# Swapping side chains on a nanobody against RsfS

The target is ribosomal silencing factor RsfS: MNKTAEKQALIDKIVEAIQDVKGEDIMIFDLSNIENSVAETFVICSGNSNTQVAALAGSVEKKVRNELHDRPWHVEGAENAMWVLVDYVSVVVHIFQKQVREYYDIEELWGDAVITRIENE

The starting nanobody, numbered sequentially rather than by an antibody scheme: QVQLQESGGGLVQPGGSLRLSCAASGDISSFNMMGWYRQSPGKQRELVATIIPGGYIAHVYSVKGRFTISRENAKNAWYLQMNSLKPEDTGVYYCHASASPDDESWGQGTQVTVSS

Predicted structure:
């Protein structure tokens, strides 16, 4: 499987894992045209509580491990579950409590990205 | 709540360089954001550059390629290297950090003046 197909499969599983736990406001940022220390893709979502944020992170890690046999390079913020980063190198998952996301306004930081919004069902 | 102190501002000619430093009074390794804002005369304070979780960096478009932010966790500090300075970069530069939405700190500001 080439790198583009592998990245898309990873993104698809991450989104599926987020949807399994009712994650909200899912956005995919294509950063490939932005040079710096950023990844190629951010996947951003929200939970309503620290418990749901922790569950979202766990769902992502479990589904990606079980179905793609992949592990994150780095996980950050899981202890307090306000803003959890799950870093797969080519794709970086940001999971926020909703009020924390509003406060940091992370999507404004990469406003030049190509953004895809995944509708809640 | 940590205390922040900027240093390194001053007067410089267009095309010149300055390096700003922000020293924090405590451990910065778990901060969600640490960065630099600036306020030009007659304008609102704006973000210049910031570091977020994972060490990822964002710069405002007008400084990309000219400014570089970095951090040094062992010294509880972060830096803004400013190259190819332009008169429009003139302003008061503030370091900023946030460990959580309820725990953010600002420095007092350091003046940067770019004038021939």
């Amino acid at each position: 499987m080439n790198k583009t197909a592998e990245k898309q499969a990873l993104i698809d599983k991450i989104v599926e894992a987020i949807q399994d736990v009712k994650g909200e406001d899912i956005m995919i940022f294509d950063l490939s045209n932005i040079e710096n220390s950023v990844a190629e893709t951010f996947v951003i979502c929200s939970g309503n509580s620290n418990t749901q944020v922790a569950a979202l992170a766990g769902s992502v890690e479990k589904k990606v491990r079980n179905e793609l046999h992949d592990r994150p390079w780095h996980v950050e913020g899981a202890e307090n579950a306000m803003w959890v980063l799950v870093d797969y190198v080519s794709v970086v998952v940001h999971i926020f409590q909703k009020q924390v996301r509003e406060y940091y306004d992370i999507e404004e930081l990469w406003g030049d990205a190509v953004i895809t919004r995944i509708e809640n069902e | 709540q940590v205390q922040l102190q900027e240093s390194g501002g001053g007067l410089v000619q267009p095309g010149g360089s300055l390096r700003l430093s922000c020293a924090a009074s405590g451990d910065i390794s778990s901060f969600n954001m640490m960065g630099w804002y600036r306020q030009s005369p007659g304008k609102q304070r704006e973000l210049v550059a910031t570091i977020i979780p994972g060490g990822y960096i964002a710069h405002v478009y007008s400084v990309k390629g000219r400014f570089t932010i970095s951090r040094e966790n062992a010294k509880n500090a972060w830096y803004l290297q400013m190259n190819s300075l332009k008169p429009e970069d003139t302003g008061v530069y503030y370091c900023h950090a946030s460990a959580s939405p309820d725990d953010e700190s600002w420095g007092q500001g350091t003046q940067v003046t770019v004038s021939s």

Every structure and outcome here is a computed prediction, with nothing measured in a lab.

## Trial 1: I57K/S98T

Binder Ile57 in CDR2 grazes target Ser37, Val38 and Trp110, while Ser98 in CDR3 hydrogen-bonds to target Tyr104. What do lysine and threonine do here?

Result: The predicted effect is strongly negative, so the starting sequence remains the working design. No reliable pose emerges to show which swap is responsible.

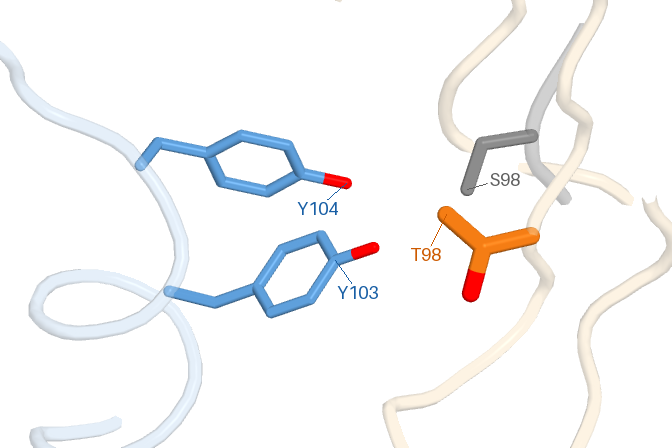
S98T near target Tyr103 and Tyr104, with the old side chain gray, the new one orange and target residues blue. Only one of the repeated predictions is pictured each time, with dashes for its possible hydrogen bonds; the text goes by what most predictions agree on, which may be fewer bonds.

## Trial 2: P53R/S100G

Pro53 in CDR2 rests on target Trp83, and Ser100 in CDR3 brushes target Met82, Tyr103 and Tyr104. How do a long cation and a flexible glycine fare?

Result: The pair ranks higher and joins the working design. Arg53 lies against target Trp83 and Leu85 and forms a salt bridge with Glu76, which loses its hydrogen bond to binder Gly54. The Gly100 backbone hydrogen-bonds to target Tyr104, and framework Lys64 pairs with target Asp112. These polar links plausibly explain the gain.

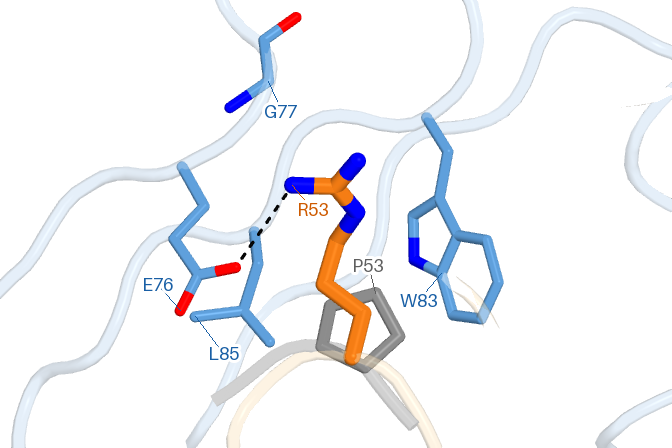
P53R beside target Glu76, Trp83 and Leu85.

## Trial 3: M33W/S98V

Met33 in CDR1 and Ser98 in CDR3 both lean on target Tyr104. Does that ring welcome larger, greasier neighbors?

Result: The swaps are predicted to be very harmful, and the complex has no dependable structure. Crowding or the missing serine hydroxyl could be responsible.

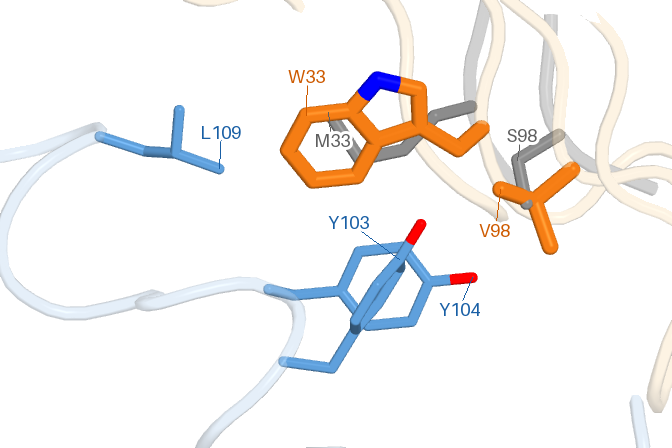
M33W/S98V with target Tyr103, Tyr104 and Leu109.

## Trial 4: T50F/I57S

In CDR2, Thr50 sits against target Leu109 and Ile57 skims target Trp110. What if the first grows and the second shrinks?

Result: This design comes out far behind, without a trustworthy pose. Phenylalanine may not fit beside target Leu109, though no contacts confirm this.

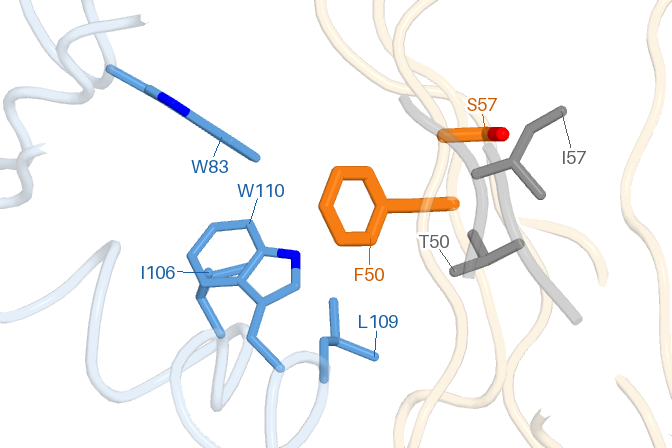
T50F/I57S with target Trp83, Ile106, Leu109 and Trp110.

## Trial 5: N32G/I57L

Asn32 in CDR1 contacts target Trp83 and hydrogen-bonds to target Tyr104. Does removing its side chain matter when the binder's peripheral Ile57 also becomes leucine?

Result: The pair is predicted to be neutral and is not kept. Gly32 hardly reaches either ring, binder Ser98 switches from target Tyr104 to Tyr103, and binder Arg53 hydrogen-bonds to the backbone of target Trp83. The gains may offset the losses.

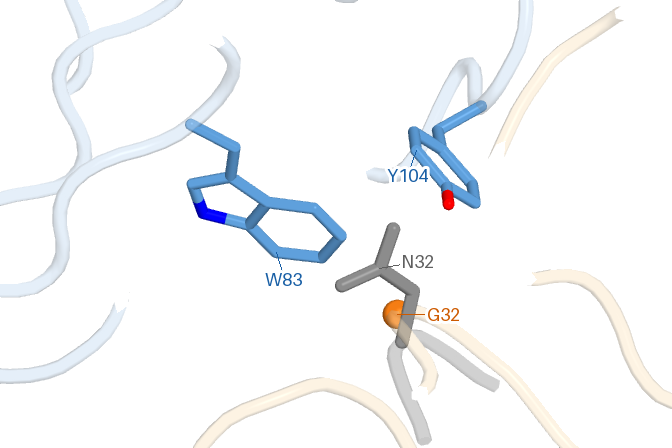
N32G near target Trp83 and Tyr104.

## Trial 6: R53P/I57T

Binder Arg53 pairs with target Glu76, while binder Ile57 just reaches target Trp110. What follows from restoring proline alongside a threonine?

Result: The design ranks much lower. Pro53 still meets target Trp83 and Leu85, and Thr57 stays marginal. The lost salt bridge is a likely cause, even though binder Gly54 regains its backbone bond to target Glu76.

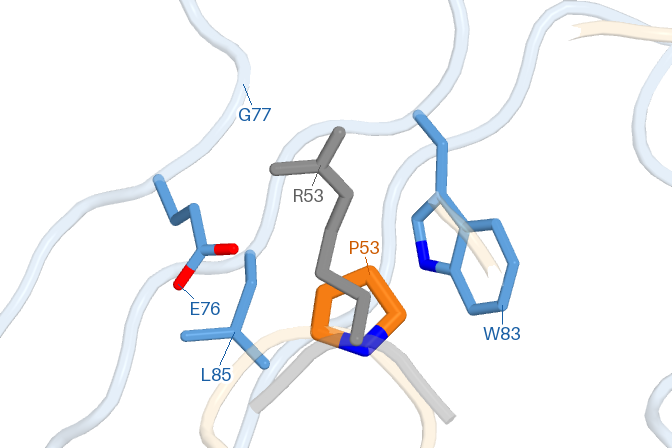
R53P beside target Glu76, Trp83 and Leu85.

## Trial 7: N32Y/Y56R

Binder Asn32 touches target Trp83 and Tyr104. Tyr56 in CDR2 nestles among target Val38, Ala39, Phe42, Leu85, Val92 and Trp110 and hydrogen-bonds to Asp87. Can tyrosine and arginine take their respective places?

Result: The predicted effect is negative. Tyr32 keeps both neighbors without the hydrogen bond, but Arg56 retains only target Phe42. A charged side chain probably suits this largely hydrophobic pocket poorly.

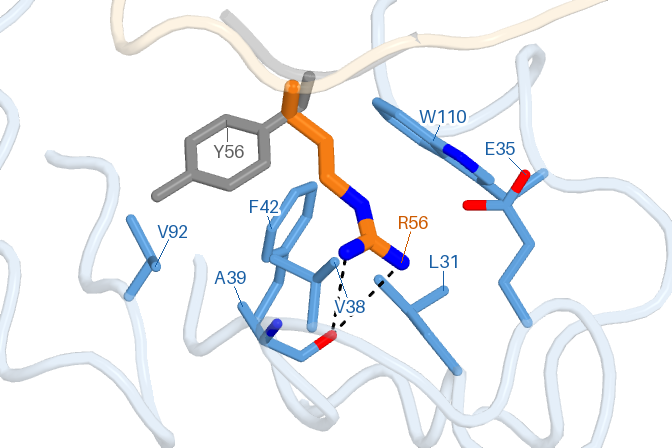
Y56R among target Val38, Ala39, Phe42, Val92 and Trp110.

## Trial 8: R53K/G54S

Binder Arg53 bridges to target Glu76, and its neighbor Gly54 grazes target Glu76 and Leu85. What do two conservative swaps bring?

Result: They are predicted to be highly deleterious, leaving no credible pose. Lysine may not reproduce arginine's geometry, or the loop may need glycine's flexibility.

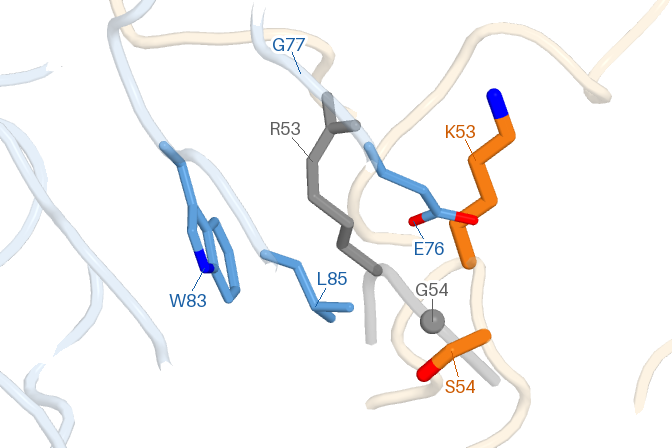
R53K/G54S with target Glu76, Trp83 and Leu85.

## Trial 9: G54S/A58H

In CDR2, Gly54 lies close to target Glu76, and Ala58 tucks against target Leu109 and Trp110. Is there room for serine and histidine?

Result: The pair ranks far lower, and its placement on the target is uncertain. Either enlargement might crowd the interface.

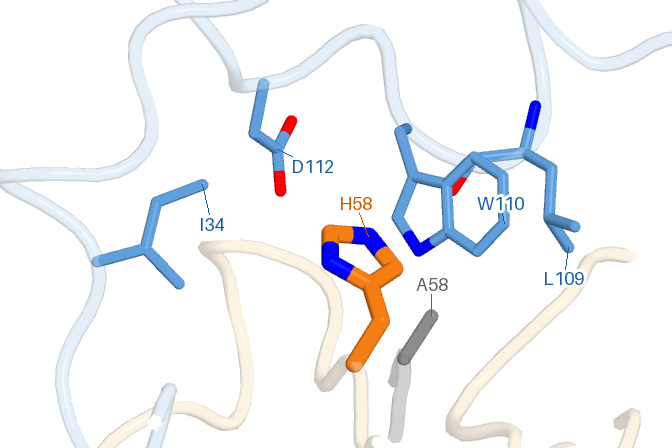
A58H near target Leu109, Trp110 and Asp112.

## Trial 10: G54R/Y56W

Binder Gly54 sits near acidic target Glu76, while binder Tyr56 fills the pocket around target Phe42. How about another cation and a larger ring?

Result: The design comes out far behind. Arg54 forms salt bridges with target Glu76 and Asp87, and Trp56 reaches target His94 but makes no bond to Asp87. Binder Thr50, Ile52 and Ser98 lose packing against target Leu109, Ile106 and Tyr104, respectively, suggesting that local gains cost the wider fit.

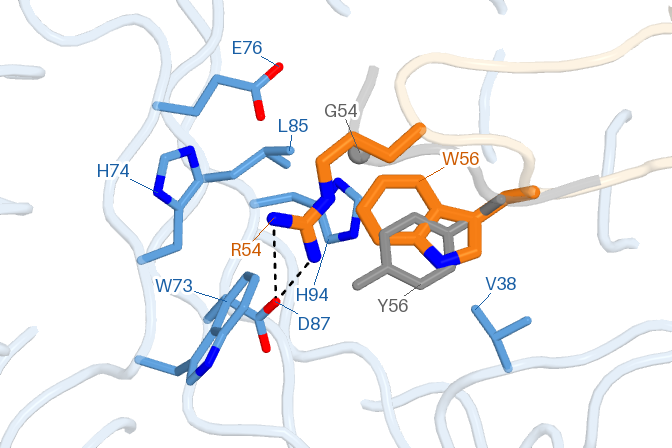
G54R/Y56W with target Val38, Glu76, Leu85, Asp87 and His94.

## Trial 11: G54P/I57L

Binder Gly54 only skims target Glu76 and Leu85, as binder Ile57 does target Trp110. What happens with a rigid proline and a leucine?

Result: The predicted effect is strongly negative. The pose shifts, bringing Leu57 onto target Val38 and Leu85, while Pro54 finds no stable partner and binder Thr50 leaves target Leu109. Since I57L is tolerated in trial 5, proline is the likelier cause, perhaps by reshaping the loop.

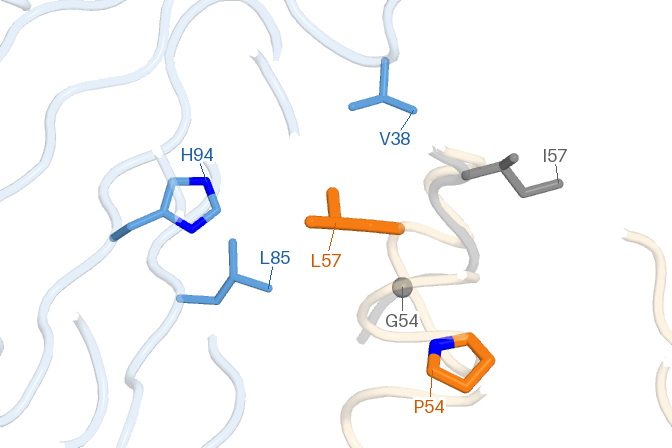
G54P/I57L near target Val38, Leu85 and His94, with the old binder laid onto the new pose.

## Trial 12: A58V/G100F

Binder Ala58 meets target Leu109 and Trp110, and binder Gly100 bonds through its backbone to target Tyr104. Does more hydrophobic surface pay?

Result: The swaps are predicted to be very harmful. Phe100 keeps the bond and spreads over target Met82, Gln99, Val100, Tyr103 and Tyr104. However, Val58 loses target Leu109, and binder Tyr56 loses target Ala39 and Trp110. The added bulk may unseat CDR2.

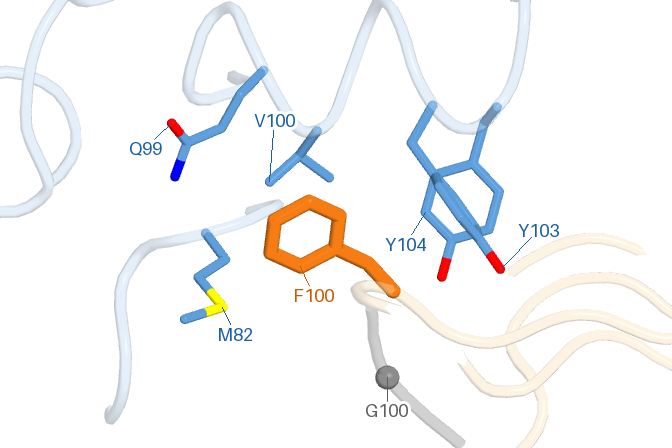
G100F among target Met82, Gln99, Val100, Tyr103 and Tyr104.

## Trial 13: A58D/E104V

Binder Ala58 faces target Leu109 and Trp110, while Glu104 in CDR3 hydrogen-bonds to target Tyr103. What if the first gains a charge and the second loses one?

Result: The design ranks lower. Asp58 keeps both neighbors, probably at the cost of placing charge in nonpolar surroundings. Val104 touches target Tyr103 without the hydrogen bond, which may also contribute.

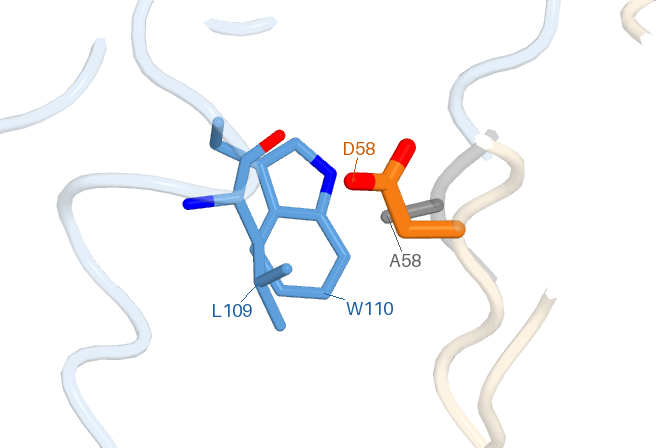
A58D against target Leu109 and Trp110.

## Trial 14: Y56F/D102I

Binder Tyr56 hydrogen-bonds to target Asp87, and Asp102 in CDR3 brushes target Tyr103. Are these polar groups needed?

Result: The swaps are predicted to be harmless, but bring no gain and are not kept. Phe56 holds most of the pocket without bonding to target Asp87, so the ring seems to matter more than the hydroxyl. Ile102 makes no lasting contact.

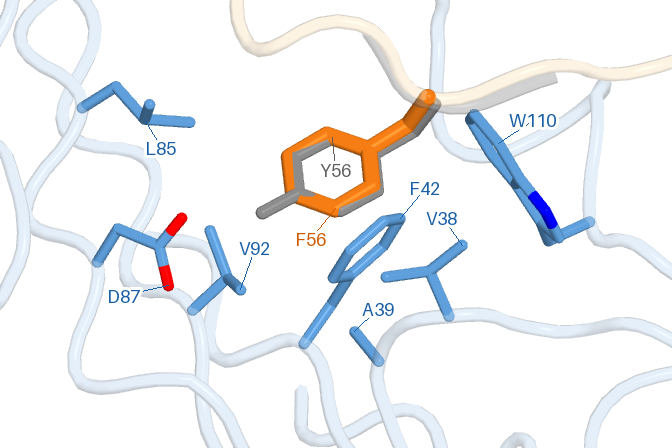
Y56F among target Ala39, Phe42, Leu85, Asp87, Val92 and Trp110.

## Trial 15: R53F/D102E

Binder Arg53 lies along target Glu76, Trp83 and Leu85, and binder Asp102 grazes target Tyr103. Will an aromatic ring and a longer acid serve?

Result: This pair comes out far behind. Phe53 keeps the same neighbors but cannot form the salt bridge, and Glu102 has no steady partner. As in trial 6, packing alone appears not to replace arginine.

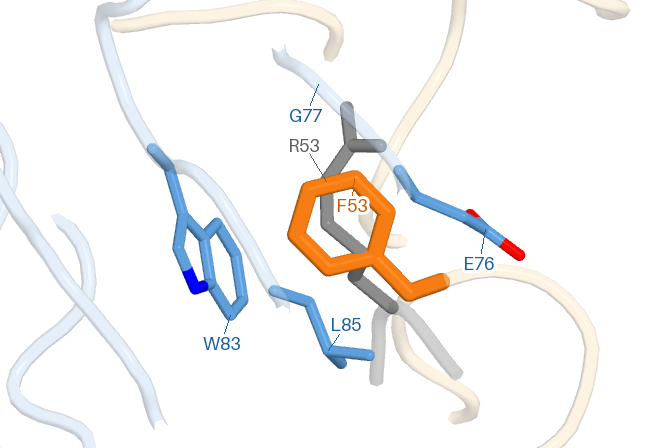
R53F beside target Glu76, Trp83 and Leu85.

## Trial 16: I57A/E104D

Binder Ile57 skims target Trp110, while binder Glu104 leans on and hydrogen-bonds to target Tyr103. What does shortening both do?

Result: The pair is predicted to be beneficial and enters the working design. Ala57 remains marginal, and Asp104 keeps the hydrogen bond with less packing. The contacts do not explain the gain, though a shorter acid may be easier to hold in place.

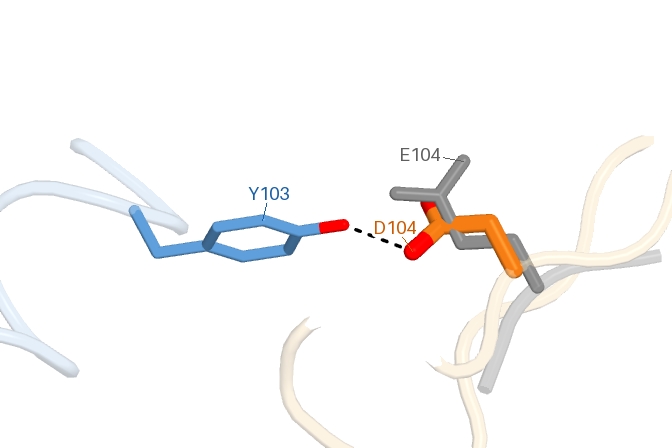
E104D next to target Tyr103.

## Trial 17: D102E/D104N

Binder Asp102, through its backbone, and binder Asp104 now both hydrogen-bond to target Tyr103. What if one lengthens and the other loses its charge?

Result: The design ranks about level, and the working design stands. Glu102 loses its contact, Asn104 keeps the bond, and binder Pro101 settles against target Tyr103. Hydrogen bonding may matter more than charge at binder position 104.

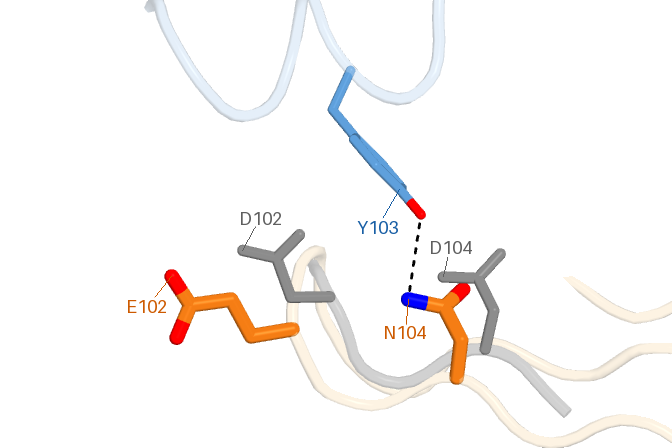
D102E/D104N near target Tyr103.

## Trial 18: G54L/Y56F

Binder Gly54 grazes target Glu76 and Leu85, while binder Tyr56 now contacts target Ala39, Phe42, Asp87, Val92 and Trp110. How does a greasier CDR2 fare?

Result: The predicted effect is negative. Leu54 reaches target His74, Glu76, Leu85 and Asp87, while Phe56 loses target Ala39 and Asp87. Because Y56F is tolerated in trial 14, suspicion falls on leucine, a nonpolar group beside acids.

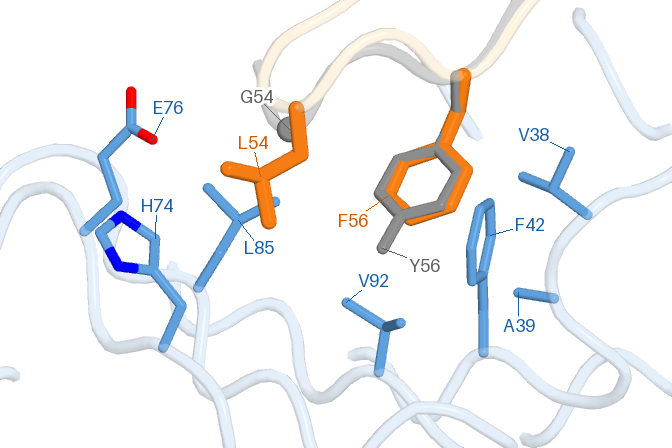
G54L/Y56F with target Phe42, His74, Glu76, Leu85 and Val92.

## Trial 19: Y56H/A57F

Binder Tyr56 occupies the pocket at target Phe42, and binder Ala57 just reaches target Trp110. What about a smaller, polar ring with phenylalanine next door?

Result: The swaps are predicted to be deleterious. His56 retains only target Phe42 and Val92, and Phe57 adds no firm contact. Histidine probably fills the pocket less well.

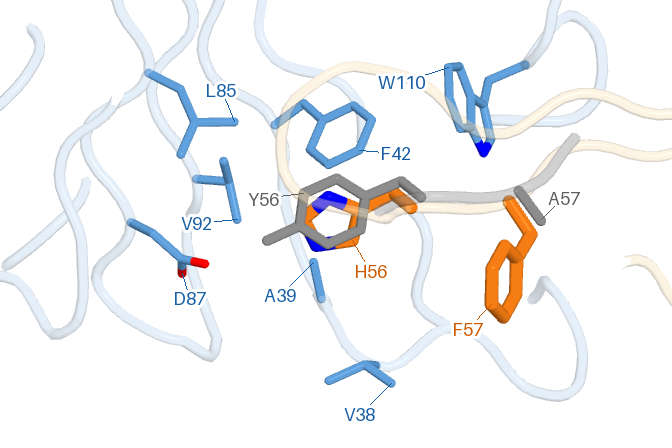
Y56H/A57F among target Ala39, Phe42, Asp87, Val92 and Trp110.

## The final design

The best design carries P53R/I57A/S100G/E104D from trials 2 and 16. It ranks far higher than the start, and its interface is predicted with confidence.

Its sequence: QVQLQESGGGLVQPGGSLRLSCAASGDISSFNMMGWYRQSPGKQRELVATIIRGGYAAHVYSVKGRFTISRENAKNAWYLQMNSLKPEDTGVYYCHASAGPDDDSWGQGTQVTVSS

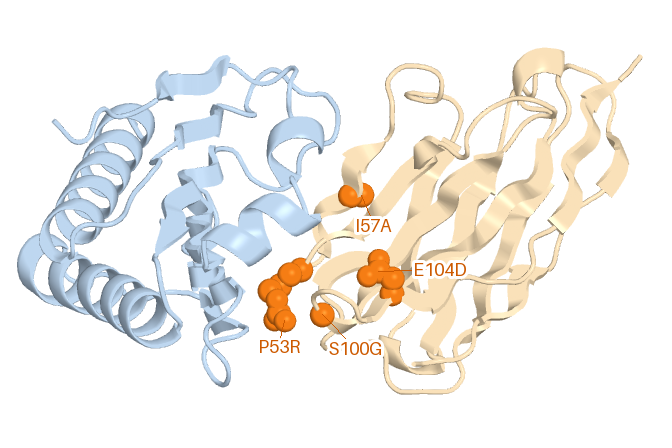
The final complex, with the target pale blue, the binder pale orange and side chains that differ from the start as orange spheres.

## What RsfS wants from a binder

In CDR2, the predictions favor arginine at 53, pairing with target Glu76 while lying on Trp83 and Leu85. They favor tyrosine at 56 for the pocket around target Phe42, with phenylalanine apparently tolerated. Binder Thr50, Ile52 and Ala58 cover the hydrophobic patch of target Ile106, Leu109 and Trp110, and framework Lys64 pairs with target Asp112. Glycine is favored at binder position 54, and alanine suffices at 57.

Around target Tyr103 and Tyr104, the favored design packs binder Met33 and Pro101 and offers hydrogen bonds from compact residues: Asn32, Ser98, Asp104 and the backbones of Gly100 and Asp102.

The predictions disfavor replacing binder Arg53 or Gly54, putting arginine or histidine at 56, and adding bulk at 33, 50, 58 or 98 or a large ring at 100. Since the swaps come in pairs, each of these warnings is an inference. Overall, the predictions favor preserving the fit of the whole interface over adding contacts at one spot.